User: The target is an EGF-like domain-containing protein from Ancylostoma.

Target sequence: MYVNFRLDHILLLKLSFFDICDPEKSAKCDNGGFPHPRDCNKCICPGGYGGPLCNQLPNDCEQGVKVEAEDDWEELTAYVQNLKDDGSYATCTYWITAPSDKKIEIKIESIHSKDPTIGCAKGGVEIKANANHTLTGYRYCVEPEGNFVIKSHSNRVPVILYSGVPVFVTMARLEYRYVN

Starting minibinder: QKEKKKEKLKKEYKYISQIFPKIFVKLFFYLKKKGLLNDESEDILIDLYEFFMKILREIIKKLIQ

Here is the predicted structure of the unmutated complex.
């Protein structure tokens, strides 16, 4: 079973108080965000997005960064350390970006995560390559077999490192490029 | 003064807690890419890193209150 350590954004959208907010007087949320029912000028953002309009990196870590893809393979080293005391997940979001007419290819070269299991519940890398930003990305906690290449449907791919185990680090070495 | 020294130490340990993981992760993947790690040495290196981060986390906790 696929377990999302964050509240499923699609489920939140279906259970939201969407009908309570007047769309003309509410925040215009980007990337599939929707107005908060108790404060219609605030956005609830899908995973991998933050800021008041869901158009920024979330402030989930210090090392999260936007990287610009080029037409040849480049390396991204990403990590998250869970230093929380309350059993909640720690995340660190990176964006891989490309020009608006390009798509992004990603290879996972190496992953380290705690006790990798089916569904990657304890930690892993979530890669949101789908054009629908409300969908959960594919999660990896071991290297895929062969020369597997993840192809995006958009020119922006959030890459979310997560760890649900206190003190344990999740880390990955990725390669990325843009393609036509 | 005691509060000023405690605040300076808090900033220093917070800085170390941000920099050390970055350096460690780069070093770990460098060694792995060069074929200098096996399964056992990877596990040992991660265990040592996580032990150090536990100590650092406890020091920071004590400096908060």
């Amino acid at each position: 079973m696929y377990v999302n350590f964050r509240l499923d954004h699609i489920l939140l959208l279906k259970l939201s108080f969407f009908d309570i907010c007047d769309p003309e007087k509410s925040a215009k949320c980007d990337n599939g965000g929707f107005p908060h029912p108790r404060d219609c000028n605030k956005c609830i953002c899908p995973g991998g997005y933050g800021g008041p309009l869901c158009n920024q990196l979330p402030n989930d870590c210090e090392q999260g960064v936007k990287v610009e893809a080029e037409d040849d393979w480049e390396e991204l080293t990403a990590y998250v350390q869970n230093l929380k005391d309350d059993g909640s997940y720690a995340t660190c979001t990176y964006w891989i970006t490309a020009p608006s007419d390009k798509k992004i290819e990603i290879k996972i070269e190496s992953i380290h995560s705690k006790d990798p299991t089916i569904g990657c519940a304890k930690g892993g890398v979530e890669i949101k390559a789908n054009a629908n930003h409300t969908l959960t990305g594919y999660r990896y906690c071991v290297e895929p077999e062969g020369n597997f290449v993840i192809k995006s449907h958009s020119n922006r791919v959030p890459v979310i490192l997560y760890s649900g185990v206190p003190v344990f680090v999740t880390m990955a070495r990725l390669e990325y490029r843009y393609v036509n | 003064q005691k509060e000023k020294k405690k605040e300076k130490l808090k900033k220093e340990y917070k800085y170390i807690s941000q920099i050390f993981p970055k350096i460690f992760v780069k070093l770990f993947f460098y060694l792995k890419k060069k074929g200098l790690l096996n399964d056992e040495s990877e596990d040992i290196l991660i265990d040592l890193y996580e032990f150090f981060m536990k100590i650092l986390r406890e020091i920071i906790k004590k400096l908060i209150q």

Advisor: All structures and outcomes here are computed predictions about the interface, not measurements.

User: The first step is E50->Y. Binder E50 touches target F168 and hydrogen-bonds to the backbone of target V169. If I drop this mutation, am I missing a better predicted binder?

Advisor: No, predicted binding is about the same, so the parent sequence stays. Tyrosine keeps the hydrogen bond and rests against target V167, F168 and V169, without evident benefit.

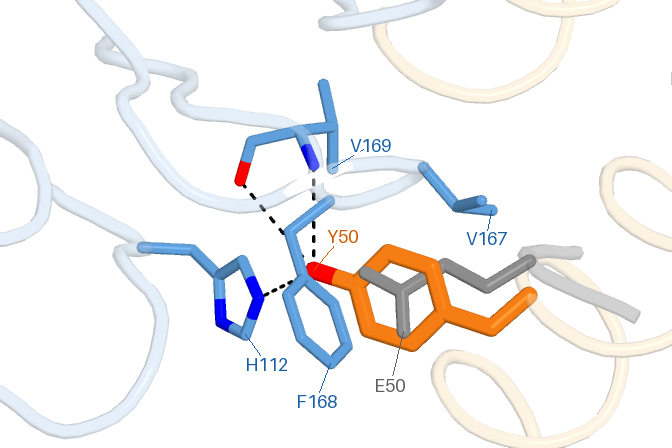
E50->Y beside target H112, V167, F168 and V169, with the old side chain gray, the new one orange and the target blue. Throughout, dashed lines are the polar contacts of just the one model drawn; the discussion ignores those that don't recur across predictions.

User: Binder F29 touches target T77, S110, M171, A172 and R173, and binder R57 touches target L83 and V167. Is F29->W with R57->K worth pursuing?

Advisor: No, predicted binding is far worse, and no reliable complex emerges. Tryptophan may be too bulky against these strands, but either mutation could be responsible.

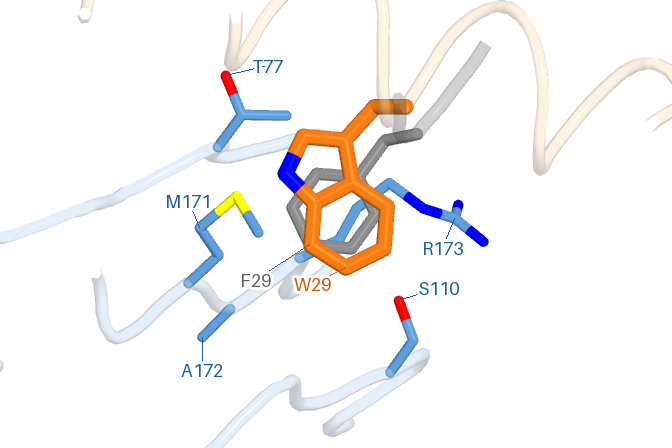
F29->W beside target T77, S110, M171, A172 and R173.

User: Binder S17 has no stable contact, while K32 hydrogen-bonds to target S110 and pairs with target E143. Rate S17->A with K32->E: helps, hurts, or neutral?

Advisor: It helps predicted binding, and both enter the parent sequence. A17 grazes target L83. E32 hydrogen-bonds to target S110 and H112 and forms a salt bridge with R173. Binder F28 and F29 also gain contact with target H112, and binder K33 with target R173. The new polar network may explain the gain, though neither mutation is tested alone.

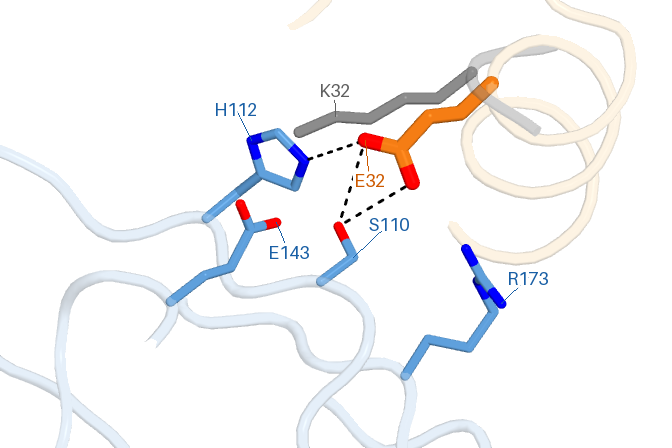
K32->E beside target S110, H112, E143 and R173.

User: Binder F28 lies against target H112 and M171, and binder E50 now pairs with target K114. Would skipping F28->H with E50->D lose anything?

Advisor: No, drop it; predicted binding falls sharply, with no dependable placement. A more polar ring or a shorter acid could each weaken those contacts.

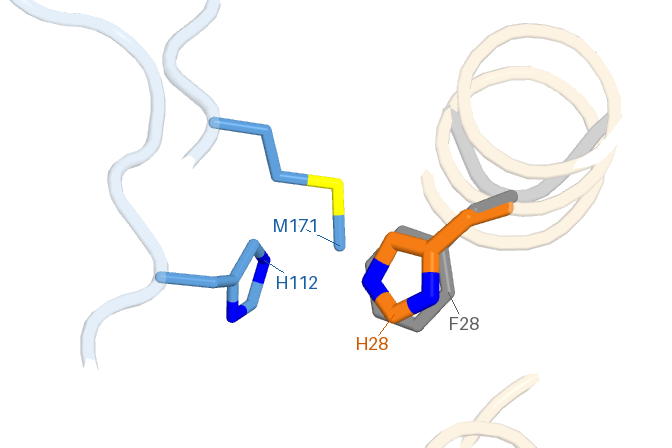
F28->H beside target H112 and M171.

User: Binder Q18 touches target E62, and binder M53 brushes target Q81, L83 and V167. Is Q18->K with M53->Q worth pursuing?

Advisor: Not for predicted binding, which hardly moves, so neither is kept. K18 forms a salt bridge with target E62, Q53 hydrogen-bonds to target Q81 and touches V167, and binder F24 reaches target V169. The new polar bonds may only repay the cost of shedding water.

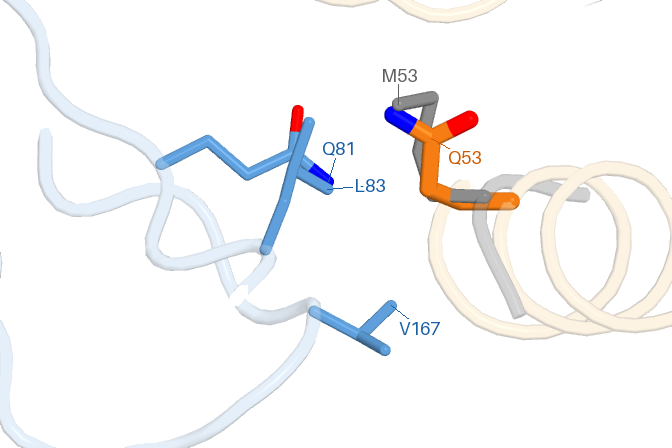
M53->Q beside target Q81, L83 and V167.

User: Binder Y49, on helix 2, hydrogen-bonds to target Q81 and touches V169. How does Y49->I rate?

Advisor: It helps in the prediction and joins the parent sequence. Isoleucine loses the hydrogen bond and only skims target V169, so the contacts don't explain the gain.

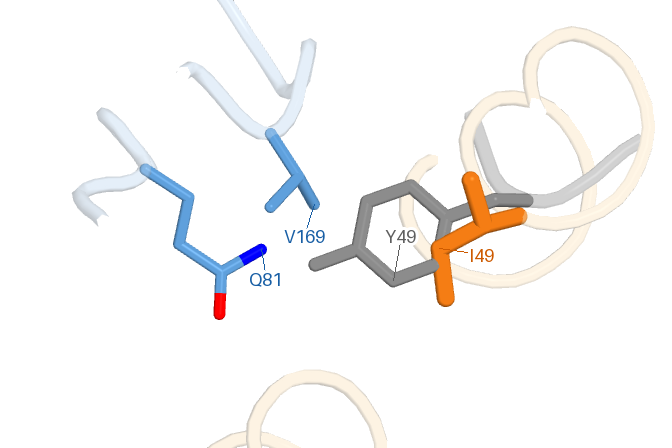
Y49->I beside target Q81 and V169.

User: Binder E32 bonds with target S110, H112 and R173, and binder K54 touches target V167. I'm tempted to drop E32->Y with K54->R. Would I miss an improvement?

Advisor: No, expected binding declines steeply, leaving the binder's position uncertain. Replacing the acid that pairs with target R173 is a plausible cause, though K54->R may contribute.

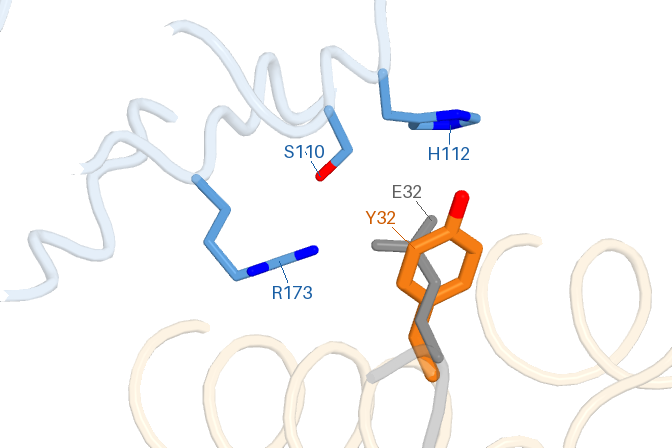
E32->Y beside target S110, H112 and R173.

User: Binder A17 grazes target Q81 and L83, while binder F29 covers target T77, H112, M171, A172 and R173. Is A17->G with F29->L worth following up?

Advisor: No, it is predicted to bind far worse, with no trustworthy complex. Glycine may loosen helix 1, and leucine may underfill the ring's space.

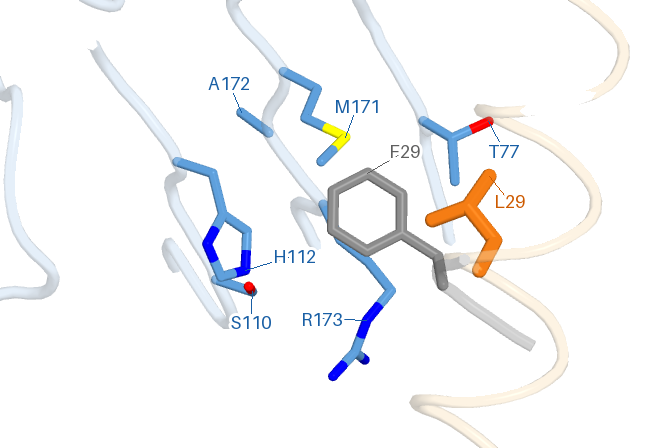
F29->L overlaid on the parent's pose, beside target T77, S110, H112, M171, A172 and R173.

User: Binder E50 currently pairs with target K114 and touches F168. Rate E50->Y in this parent sequence.

Advisor: Neutral for predicted binding again, so E50 stays. Tyrosine lies against target K114, V167 and F168, apparently trading a salt bridge for packing of similar value.

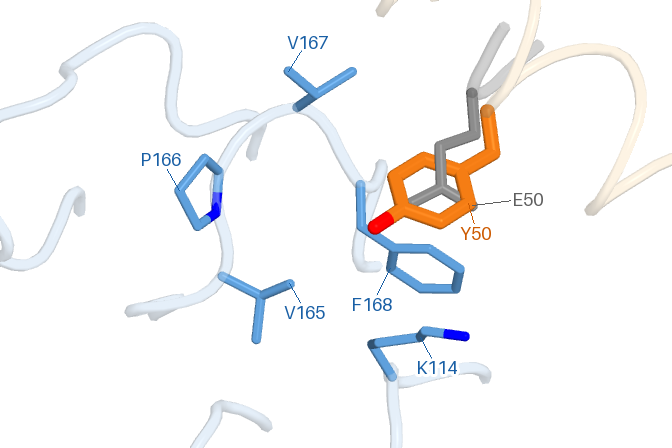
E50->Y beside target K114, V165, P166, V167 and F168.

User: Binder F28 still touches target H112 and M171. Would omitting F28->H on its own cost me a better binder?

Advisor: No, predicted binding is far worse, with no settled pose. This mutation alone is enough, probably because the smaller, polar histidine suits the greasy side chain of target M171 poorly.

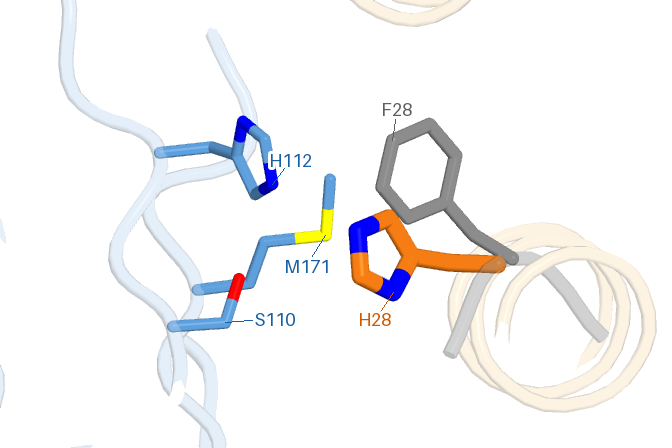
F28->H overlaid on the parent's pose, beside target H112 and M171.

User: Binder F24 touches target M171, as does binder F29 within its wider patch. Is F24->D with F29->L worth pursuing?

Advisor: No, modelled binding drops heavily, and the binder cannot be placed reliably. A charge beside target M171 could be costly, but both variants containing F29->L fare badly, so the blame is unresolved.

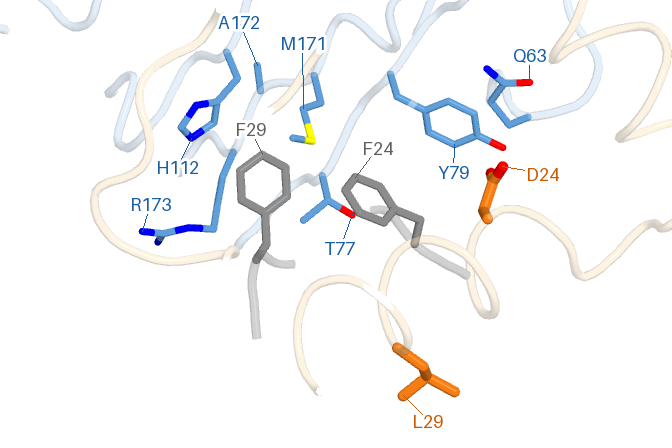
F24->D and F29->L overlaid on the parent's pose, near target residues including T77, Y79, M171 and R173.

User: Binder I64, near the end of helix 2, has no lasting target contact. Does I64->L help, hurt, or neither?

Advisor: It is predicted to be neutral and isn't kept. Binder F29 picks up target S110, but leucine itself stays off the interface, which likely explains the result.

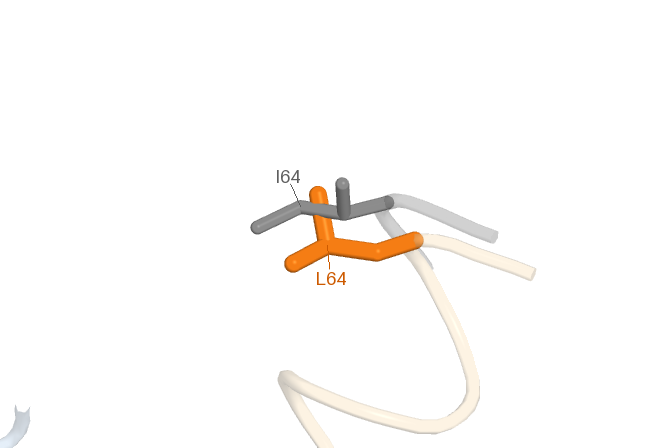
I64->L, with no target residue close enough to draw.

User: F28->N replaces the binder ring against target H112 and M171. Would I miss anything by leaving it out?

Advisor: No, computed binding is much poorer, without a convincing pose. A small polar amide probably cannot replace the ring's hydrophobic surface.

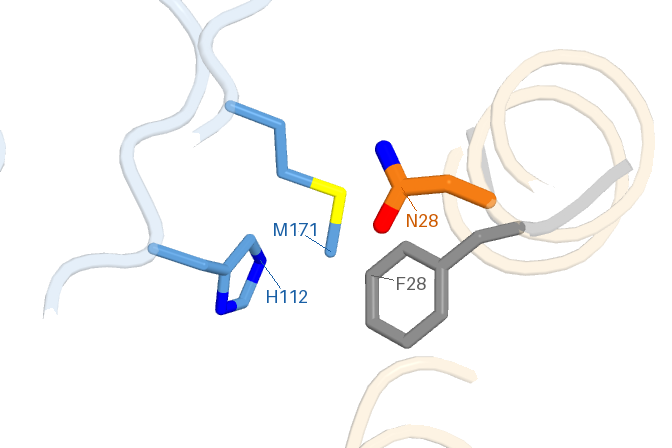
F28->N overlaid on the parent's pose, beside target H112 and M171.

User: Is K26->N with F28->L worth pursuing? Binder K26 has no stable contact, and F28 meets target H112 and M171.

Advisor: No, predicted binding is far worse, and the interface is undefined. Hydrophobicity without phenylalanine's size and shape may be insufficient, although K26->N clouds that inference.

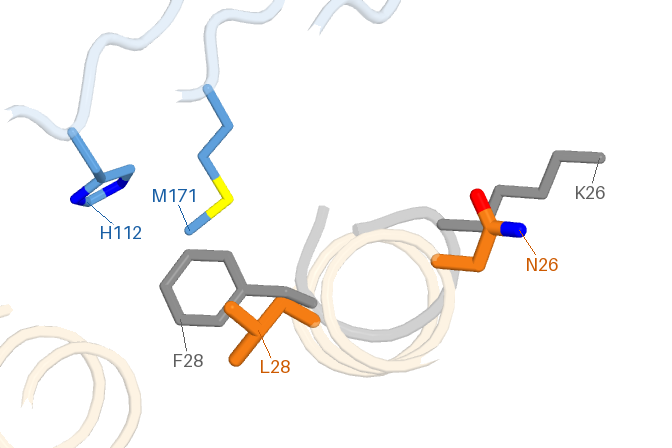
F28->L and K26->N overlaid on the parent's pose, with target H112 and M171.

User: Binder A17 skims target Q81 and L83, and binder P21 touches target Y79 and Q81. Rate A17->S with P21->S.

Advisor: The pair helps predicted binding and is carried forward. S21 still touches target Y79 and now hydrogen-bonds to Q81. Binder S17, Y13 and K14 settle against target L83, while binder K22 loses target Y79. Removing proline may relax helix 1 into a better fit, but this step doesn't separate the two mutations.

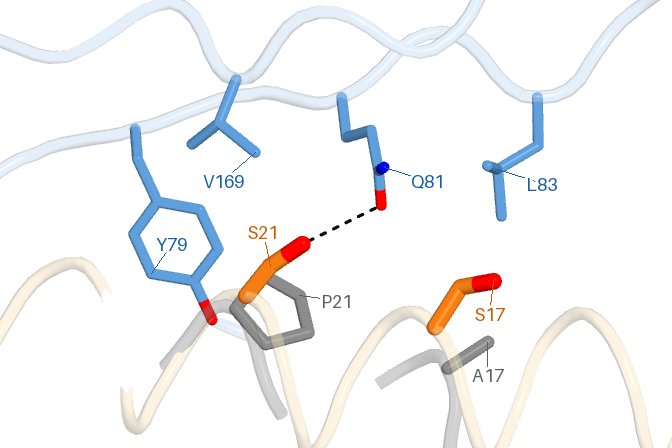
P21->S and A17->S beside target Y79, Q81, L83 and V169.

User: Binder Y30 makes no consistent target contact. Would dropping Y30->K mean missing a better binder?

Advisor: No, it is expected to bind about the same, so Y30 remains. Lysine doesn't engage the target either, presumably leaving little to change.

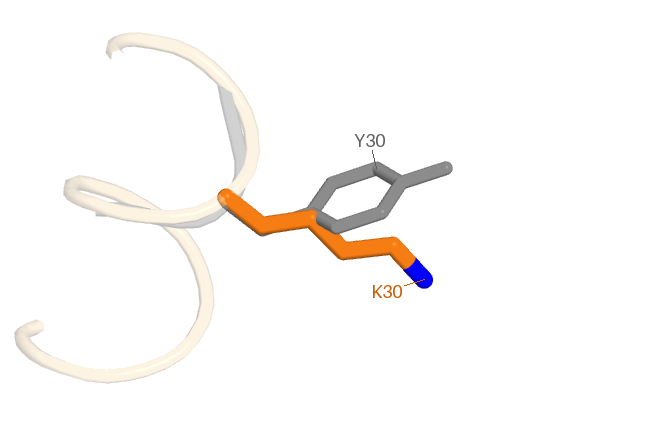
Y30->K, with no target residue close enough to draw.

User: Which design is best overall?

Advisor: The one carrying P21->S, K32->E and Y49->I, with position 17 back to serine. It is predicted to bind far better than the start, with a confidently modelled interface.

Final sequence: QKEKKKEKLKKEYKYISQIFSKIFVKLFFYLEKKGLLNDESEDILIDLIEFFMKILREIIKKLIQ

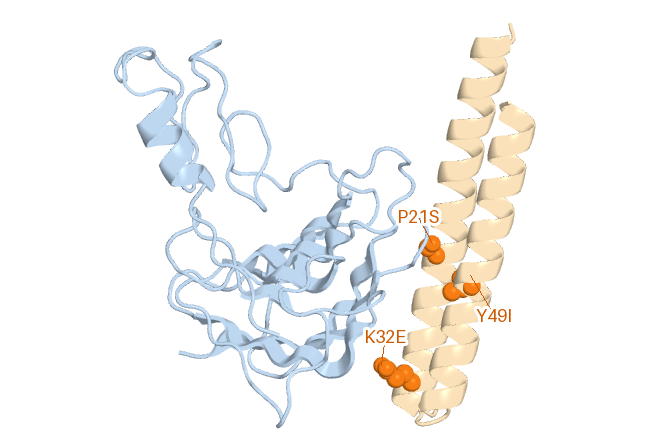
The final complex, with the target pale blue, the binder pale orange and side chains that differ from the start as orange spheres.

User: What does this target want from a binder?

Advisor: The predictions favor a hydrophobic face on helix 1, with binder F24, V25, F28 and F29 gathered around target M171. The case for phenylalanine is clearest at 28, since 24 and 29 change only alongside other mutations.

Around that core, they favor matched polar groups: an acid at binder 32 for target S110, H112 and R173, and serine at binder 21 for target Q81, both inferred from paired mutations. Binder K33 pairs with target E75 but is never varied.

On helix 2, isoleucine is preferred to tyrosine at 49, and 50 accepts glutamate or tyrosine. Binder I46 touches target H112, F168 and M171, while binder M53, K54 and R57 line target V167, with R57 also pairing with target D85.

The predictions argue against smaller polar residues at binder 28 and, less directly, against resizing F29, putting a charge at 24 or replacing E32 with tyrosine. Extra contacts alone don't ensure better predicted binding.